Researcher: The target is the DUF7344 domain-containing protein from Halomicrobium: MSTTSLCLTADAWDDVFHALSAGLRRHVVLALNEASPEEWVQLPEAIAKRADVPGEESVRVQLHHIHLPVLAERDYVEWEADPLRVRRGPAFAEVGSAVECLVEETGGLPEQLVAGRTCAEPVERR

The starting minibinder is: SRAEELFLKIKKSYDGYVALERMAKEFLEIFKFLMEDKIKKNAKSEEEYKKMMEAFEKRFEELKKFAEEIVEEYKEKQQ

The predicted pose of the binder on its target:
């Protein structure tokens, strides 16, 4: 559990932002953040509720041919086809921590919606 | 705001106007997507959804102006 991974180089941040530039990839990362670190999650089932998916077959094709390869190229995930499933890769902490920080920020929402964790805790003075 | 603080932390990793401007656009787009998704999932009624979206849109415009001002200040130093 290292939030120091948010002290990334610009190149690493660019890779994270590229990975998160598609809604399906954001949802895959969110699902893996909620799963245990070694757990395989089944797709598209793990993201179907959250992703507002119009058709599972179309999503399965996009995940298989586009999105999982993009995420795997940078070692954020490891994945297999038939059955389609994904787990955290060696570099997942970079993208997972970034999503967690962004999700926990609330932009002036009513009191009932202010929930979540602080993005990162400094280990030194601020 | 906390979003502004996060933006500033990320900004420290970037050098150069082009890279900073690109990062700012990506940050804003992803932040908006995630917050709108969170609002949609958490709103309990259409009225609450509209109220949350209105509040968020106002704060998002403030964040956008903040980020644009930071990028513009950097651009002026490059000239």
């Amino acid at each position: 559990m290292s939030t120091t991974s948010l002290c990334l180089t610009a190149d690493a941040w660019d890779d994270v932002f590229h990975a998160l530039s598609a809604g399906l990839r954001r949802h895959v990362v969110l699902a893996l953040n909620e799963a245990s670190p070694e757990e395989w999650v089944q797709l598209p089932e793990a993201i179907a509720k959250r992703a507002d998916v119009p058709g599972e077959e179309s999503v399965r094709v996009q995940l298989h041919h586009i999105h999982l390869p993009v995420l795997a190229e940078r070692d954020y995930v490891e994945w297999e086809a038939d059955p389609l499933r994904v787990r955290r890769g060696p570099a997942f902490a970079e993208v997972g921590s970034a999503v967690e920080c962004l999700v926990e920020e609330t932009g002036g929402l009513p009191e009932q919606l202010v929930a979540g964790r602080t993005c990162a805790e400094p280990v030194e003075r601020r | 705001s906390r979003a502004e603080e996060l933006f500033l932390k990320i900004k420290k990793s970037y050098d150069g106007y082009v890279a900073l401007e690109r990062m700012a656009k990506e940050f804003l787009e992803i932040f908006k997507f995630l917050m709108e998704d969170k609002i949609k999932k958490n709103a309990k009624s259409e009225e609450e959804y509209k109220k949350m979206m209105e509040a968020f849109e106002k704060r998002f415009e403030e964040l956008k102006k903040f980020a644009e001002e930071i990028v513009e200040e950097y651009k002026e130093k490059q000239q």

Modeller: All structures and outcomes here are computed, with predicted complexes judged at their interface, and none is measured.

Researcher: What does I10L/L34R do to the binder?

Modeller: It is predicted to bind worse. Binder Ile10, in helix 1, rests against target Trp13, and Leu34, in helix 2, against target Leu102 and Val103. The variant has no reliable placement. Arginine's charge may suit that hydrophobic patch poorly, but either mutation could be responsible.

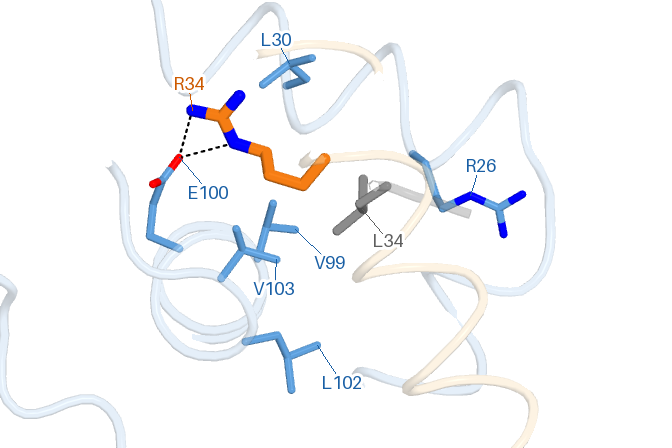
L34R near target Arg26, Leu102 and Val103, with the old side chain gray, the new one orange and target residues blue, as in all close-ups. Throughout, dashed lines are the polar contacts of just the one model drawn; some don't hold up in repeat predictions, and the text doesn't count them.

Researcher: And F27S/L34V, both in helix 2?

Modeller: The predicted effect is negative, and the binder's position becomes uncertain. Its Phe27 and Leu34 both cover target Leu102. Serine and valine are smaller, so together they probably leave that nonpolar surface underpacked.

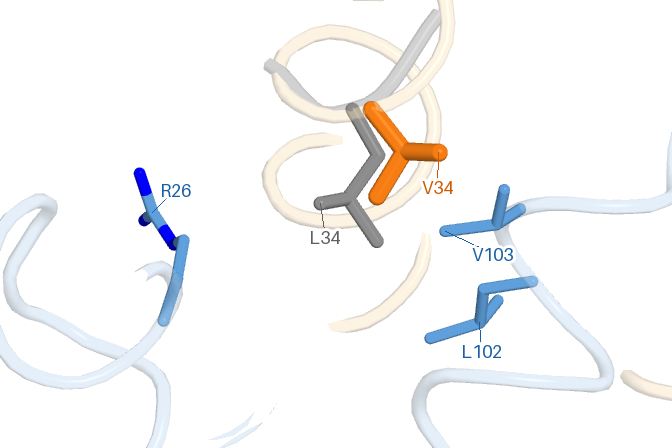
L34V, overlaid on the parent's pose, near target Arg26, Leu102 and Val103.

Researcher: What about F31L, in the same helix?

Modeller: The score is essentially unchanged. Binder Phe31 has no consistent target contact, while leucine touches target Thr106. The ring seems dispensable here, and the parent sequence stays.

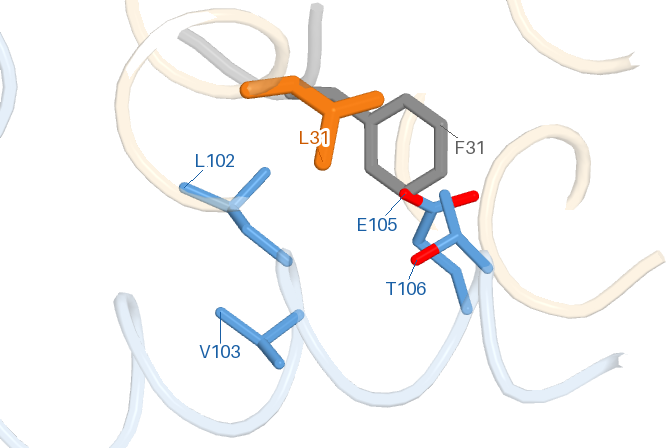
F31L beside target Leu102, Val103, Glu105 and Thr106.

Researcher: And a polar side chain there, F31N?

Modeller: Again the predicted effect is neutral. Asparagine lies against target Thr106 and hydrogen-bonds to it, and binder Ser13 gains contact with target Ala10. Position 31 apparently tolerates polar and nonpolar residues alike.

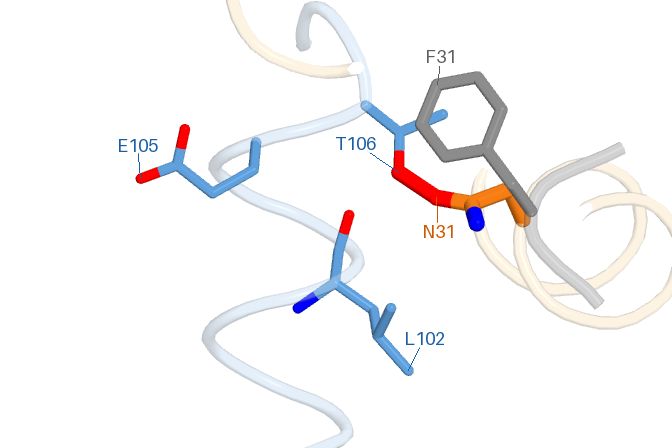
F31N beside target Leu102, Glu105 and Thr106.

Researcher: How does I10F fare?

Modeller: It is inferior by the score. The binder's isoleucine sits against target Trp13, whereas phenylalanine yields no dependable arrangement. Both are hydrophobic, so shape seems to matter, and the ring may be too bulky.

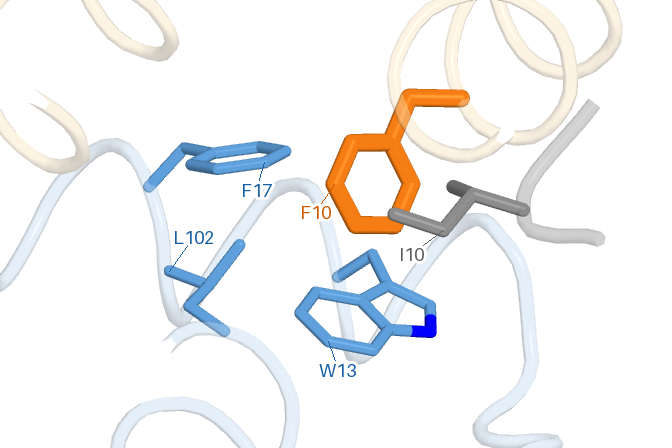
I10F near target Trp13, Phe17 and Leu102.

Researcher: What happens with L6E, also in helix 1?

Modeller: Predicted binding is worse, with no clear docking position. Binder Leu6 normally meets target Leu102. Glutamate would bring a charge to that greasy contact, probably giving up water without finding a compensating partner.

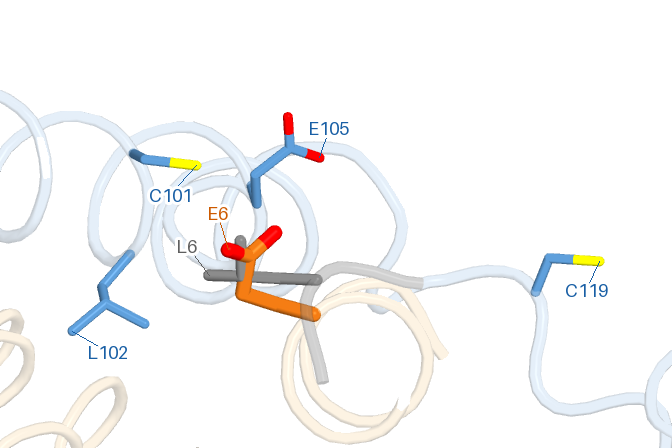
L6E near target Cys101, Leu102, Glu105 and Cys119.

Researcher: Back at position 10, what does I10D do?

Modeller: The predicted effect is negative, and the complex is poorly defined. Short, charged aspartate is unlikely to replace isoleucine's packing on target Trp13. Taken with the phenylalanine result, this suggests the site needs both nonpolar character and a suitable shape.

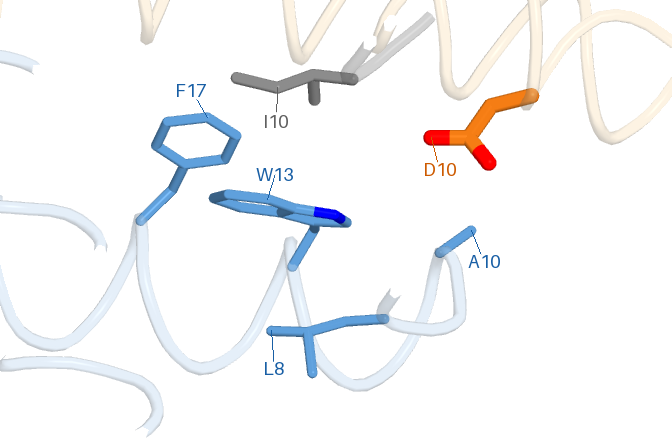
I10D, overlaid on the parent's pose, near target Leu8, Ala10, Trp13 and Phe17.

Researcher: And I10E/S13D?

Modeller: That pair is predicted to bind worse, without a trustworthy placement. Besides Ile10's contact with target Trp13, it alters binder Ser13, a loop residue that hydrogen-bonds to the target's Leu8 backbone. Charge at position 10 might suffice to explain it, so the effect of Asp13 remains unknown.

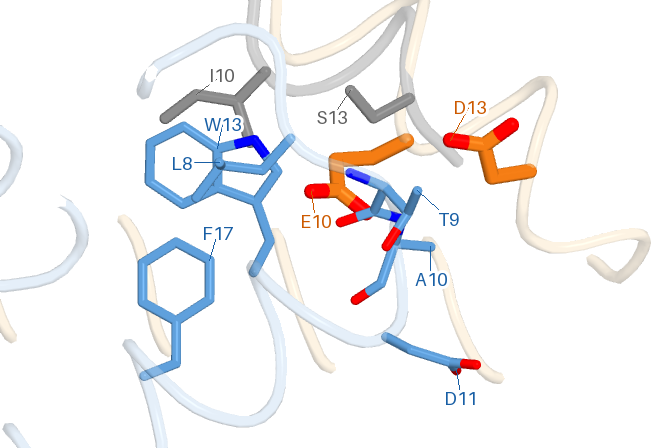
I10E/S13D, overlaid on the parent's pose, near target Leu8, Thr9, Ala10 and Trp13.

Researcher: What comes of R2E/A55P?

Modeller: It scores about level with the parent sequence, which is retained. Binder Arg2, in helix 1, forms a salt bridge with target Glu105. As the binder shifts, Glu2 still touches Glu105 and hydrogen-bonds to the target's Thr106 backbone, perhaps offsetting the lost bridge. Position 55, in helix 3, makes no lasting contact as alanine or proline.

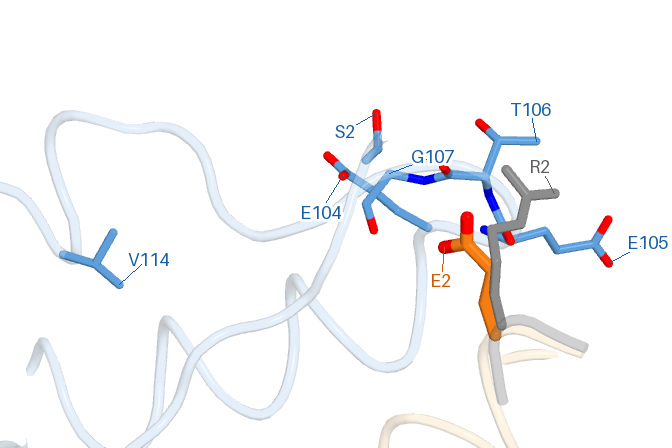
R2E near target Glu104, Glu105, Thr106 and Val114.

Researcher: How about L34A/D37K, in helix 2?

Modeller: It is inferior by the score, and its placement is unresolved. Alanine removes most of the side chain covering target Leu102 and Val103. Binder Asp37 only grazes target His27 and Arg50, but lysine would put positive charge near that arginine. Either could hurt.

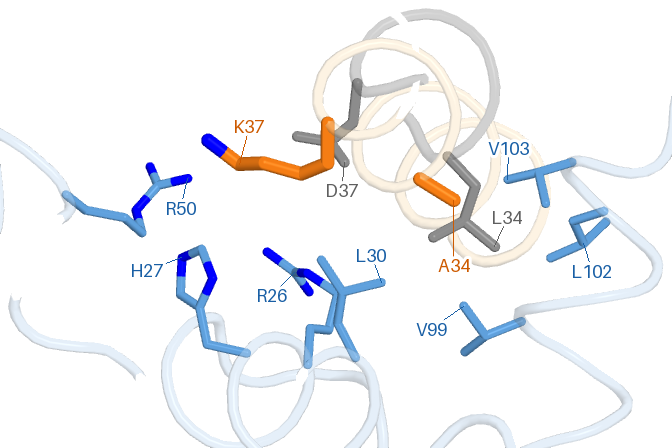
L34A/D37K near target His27, Arg50, Leu102 and Val103.

Researcher: And I30F/L34Q, along the same helix?

Modeller: The variant is predicted to bind worse and has no convincing fit. Binder Ile30 nestles against target Phe17 and Leu20, where a ring might crowd. Glutamine brings a polar amide to target Leu102 and Val103. Every variant replacing Leu34 has scored worse, though always with a second mutation.

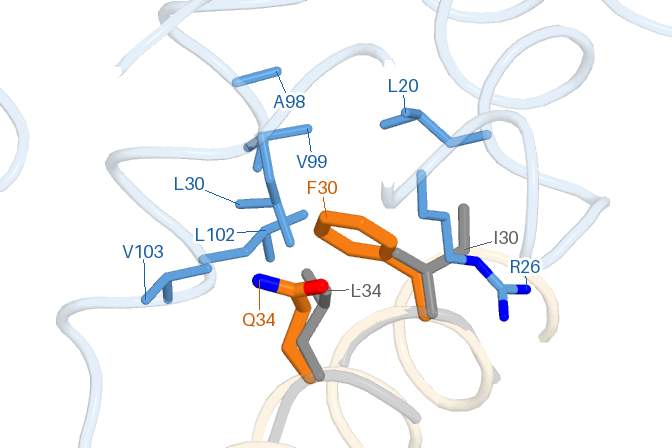
I30F/L34Q, overlaid on the parent's pose, near target Leu20, Leu102 and Val103.

Researcher: What does M35S/A55F give?

Modeller: There is little predicted change, so neither is kept. In helix 2, binder Met35 only brushes target Thr106, while serine sits against it. The binder shifts, and Phe55 reaches target Leu109, Pro110 and Leu113, which alanine did not. The contacts don't explain why this extra hydrophobic packing brings no gain.

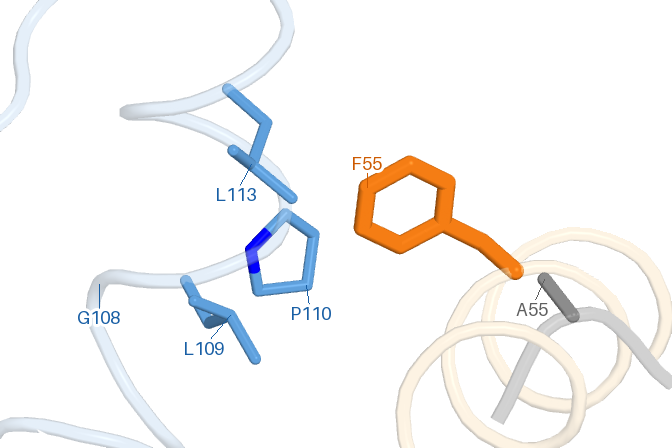
A55F beside target Leu109, Pro110 and Leu113.

Researcher: What about I10F/K41M?

Modeller: The predicted effect is negative, with the binder's location in doubt. Its Lys41, in helix 2, makes only marginal contact with target Arg50. Since I10F alone also scores worse, presumably by disturbing the fit at target Trp13, this round says little about methionine.

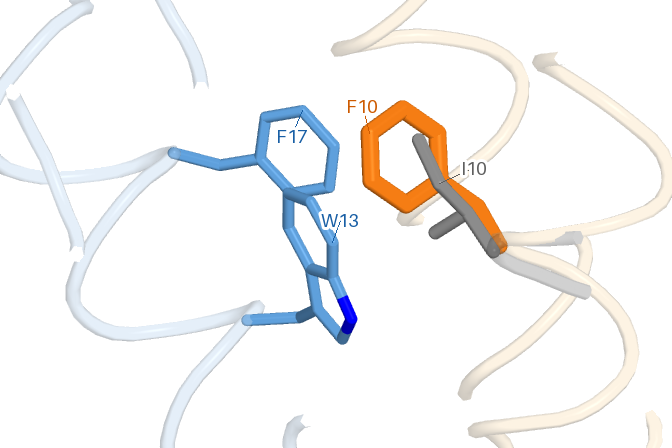
I10F, overlaid on the parent's pose, near target Trp13 and Phe17.

Researcher: And A3E, in helix 1?

Modeller: It is comparable by the score and is not carried forward. Binder Ala3 hardly reaches target Glu105, while glutamate lies against target Thr106, and binder Ser13 gains contact with target Ala10. This end of the helix seems to tolerate an acid.

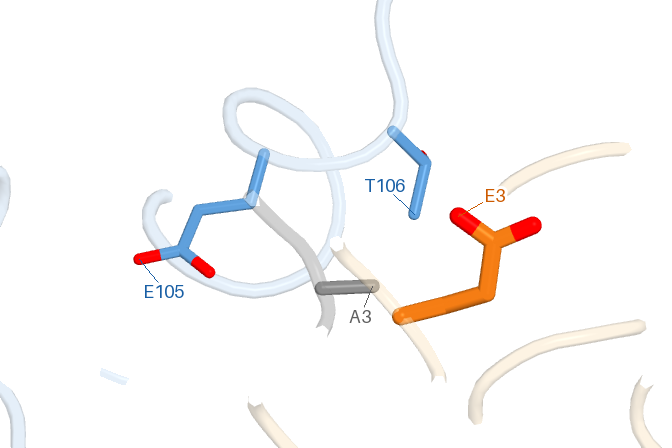
A3E beside target Glu105 and Thr106.

Researcher: How does S13P/K41M do?

Modeller: It is predicted to bind better and becomes the parent sequence. Binder Pro13 trades serine's hydrogen bond to the target's Leu8 backbone for packing on target Thr9 and Ala10, and may stiffen the loop. Met41 settles against target Arg50, plausibly because it keeps a long side chain without lysine's repelling charge. Neither mutation appears alone, so the credit cannot be divided.

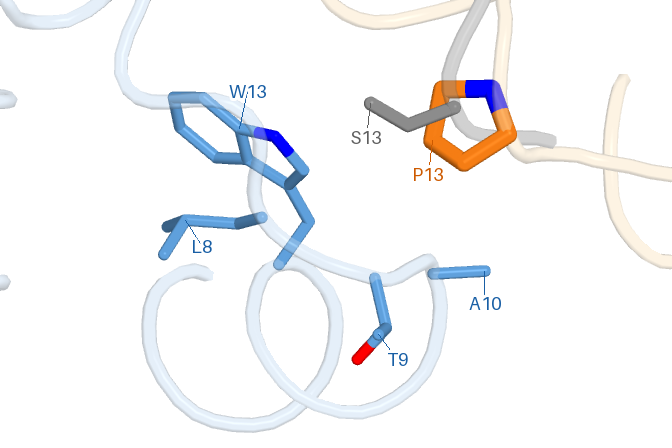
S13P beside target Leu8, Thr9, Ala10 and Trp13.

Researcher: What does F33L do on that background?

Modeller: It is far superior by the score and is kept. Binder Phe33, in helix 2, contacts target Arg26, His27 and Leu30, while leucine retains only Arg26. The binder shifts, its Ser1 and Ala3 backbone gain hydrogen bonds to target Glu105, and Ala3 also packs there. Binder Phe31 loses contact with target Thr106, and Asp37 loses a salt bridge to target Arg50. The smaller side chain may let the whole binder seat more favorably.

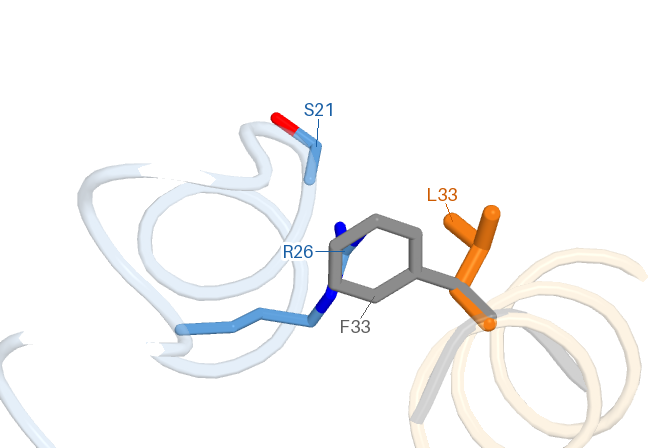
F33L, with the old binder overlaid on the new pose, near target Ser21 and Arg26.

Researcher: Which design is best overall?

Modeller: The one carrying S13P/F33L/K41M, which has a confidently modelled interface and is predicted to bind far better than the start: SRAEELFLKIKKPYDGYVALERMAKEFLEIFKLLMEDKIKMNAKSEEEYKKMMEAFEKRFEELKKFAEEIVEEYKEKQQ

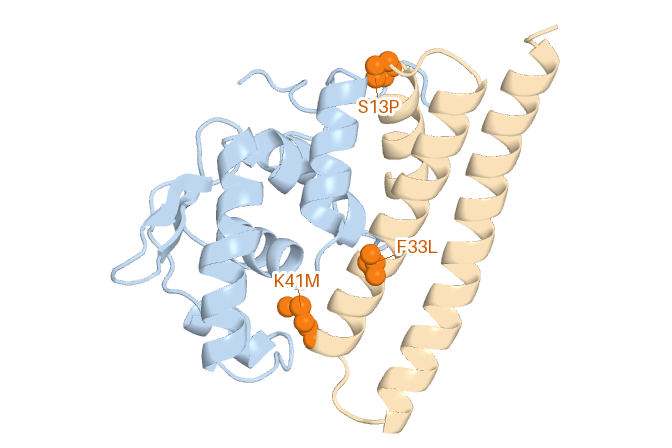
The whole final complex, with the target pale blue, the binder pale orange, and the S13P/F33L/K41M side chains as orange spheres.

Researcher: What does this target want from a binder?

Modeller: The predictions favor well-fitted hydrophobic side chains across target Trp13, Phe17, Leu20, Leu102 and Val103. Binder Leu6 and Ile10 have the clearest support, from single mutations. Phe27, Ile30 and Leu34 complete that surface, though their evidence comes from paired changes. Leucine is strongly favored over phenylalanine at 33, beside target Arg26, and Pro13 with Met41 is favored as a pair.

Polar contacts surround this core in the final model. Binder Tyr14 hydrogen-bonds to target Asp14, and binder Arg22, Asp37 and Arg59 form salt bridges with target Asp14, Arg26 and Glu105, respectively. The binder's first residues also hydrogen-bond to Glu105.

The predictions argue against acids at binder positions 6 and 10, phenylalanine at 10 and, less certainly, smaller, polar or charged replacements for Leu34. Added contacts around target Thr106 or Leu109 bring no clear predicted gain, so fit over the hydrophobic core appears to matter more.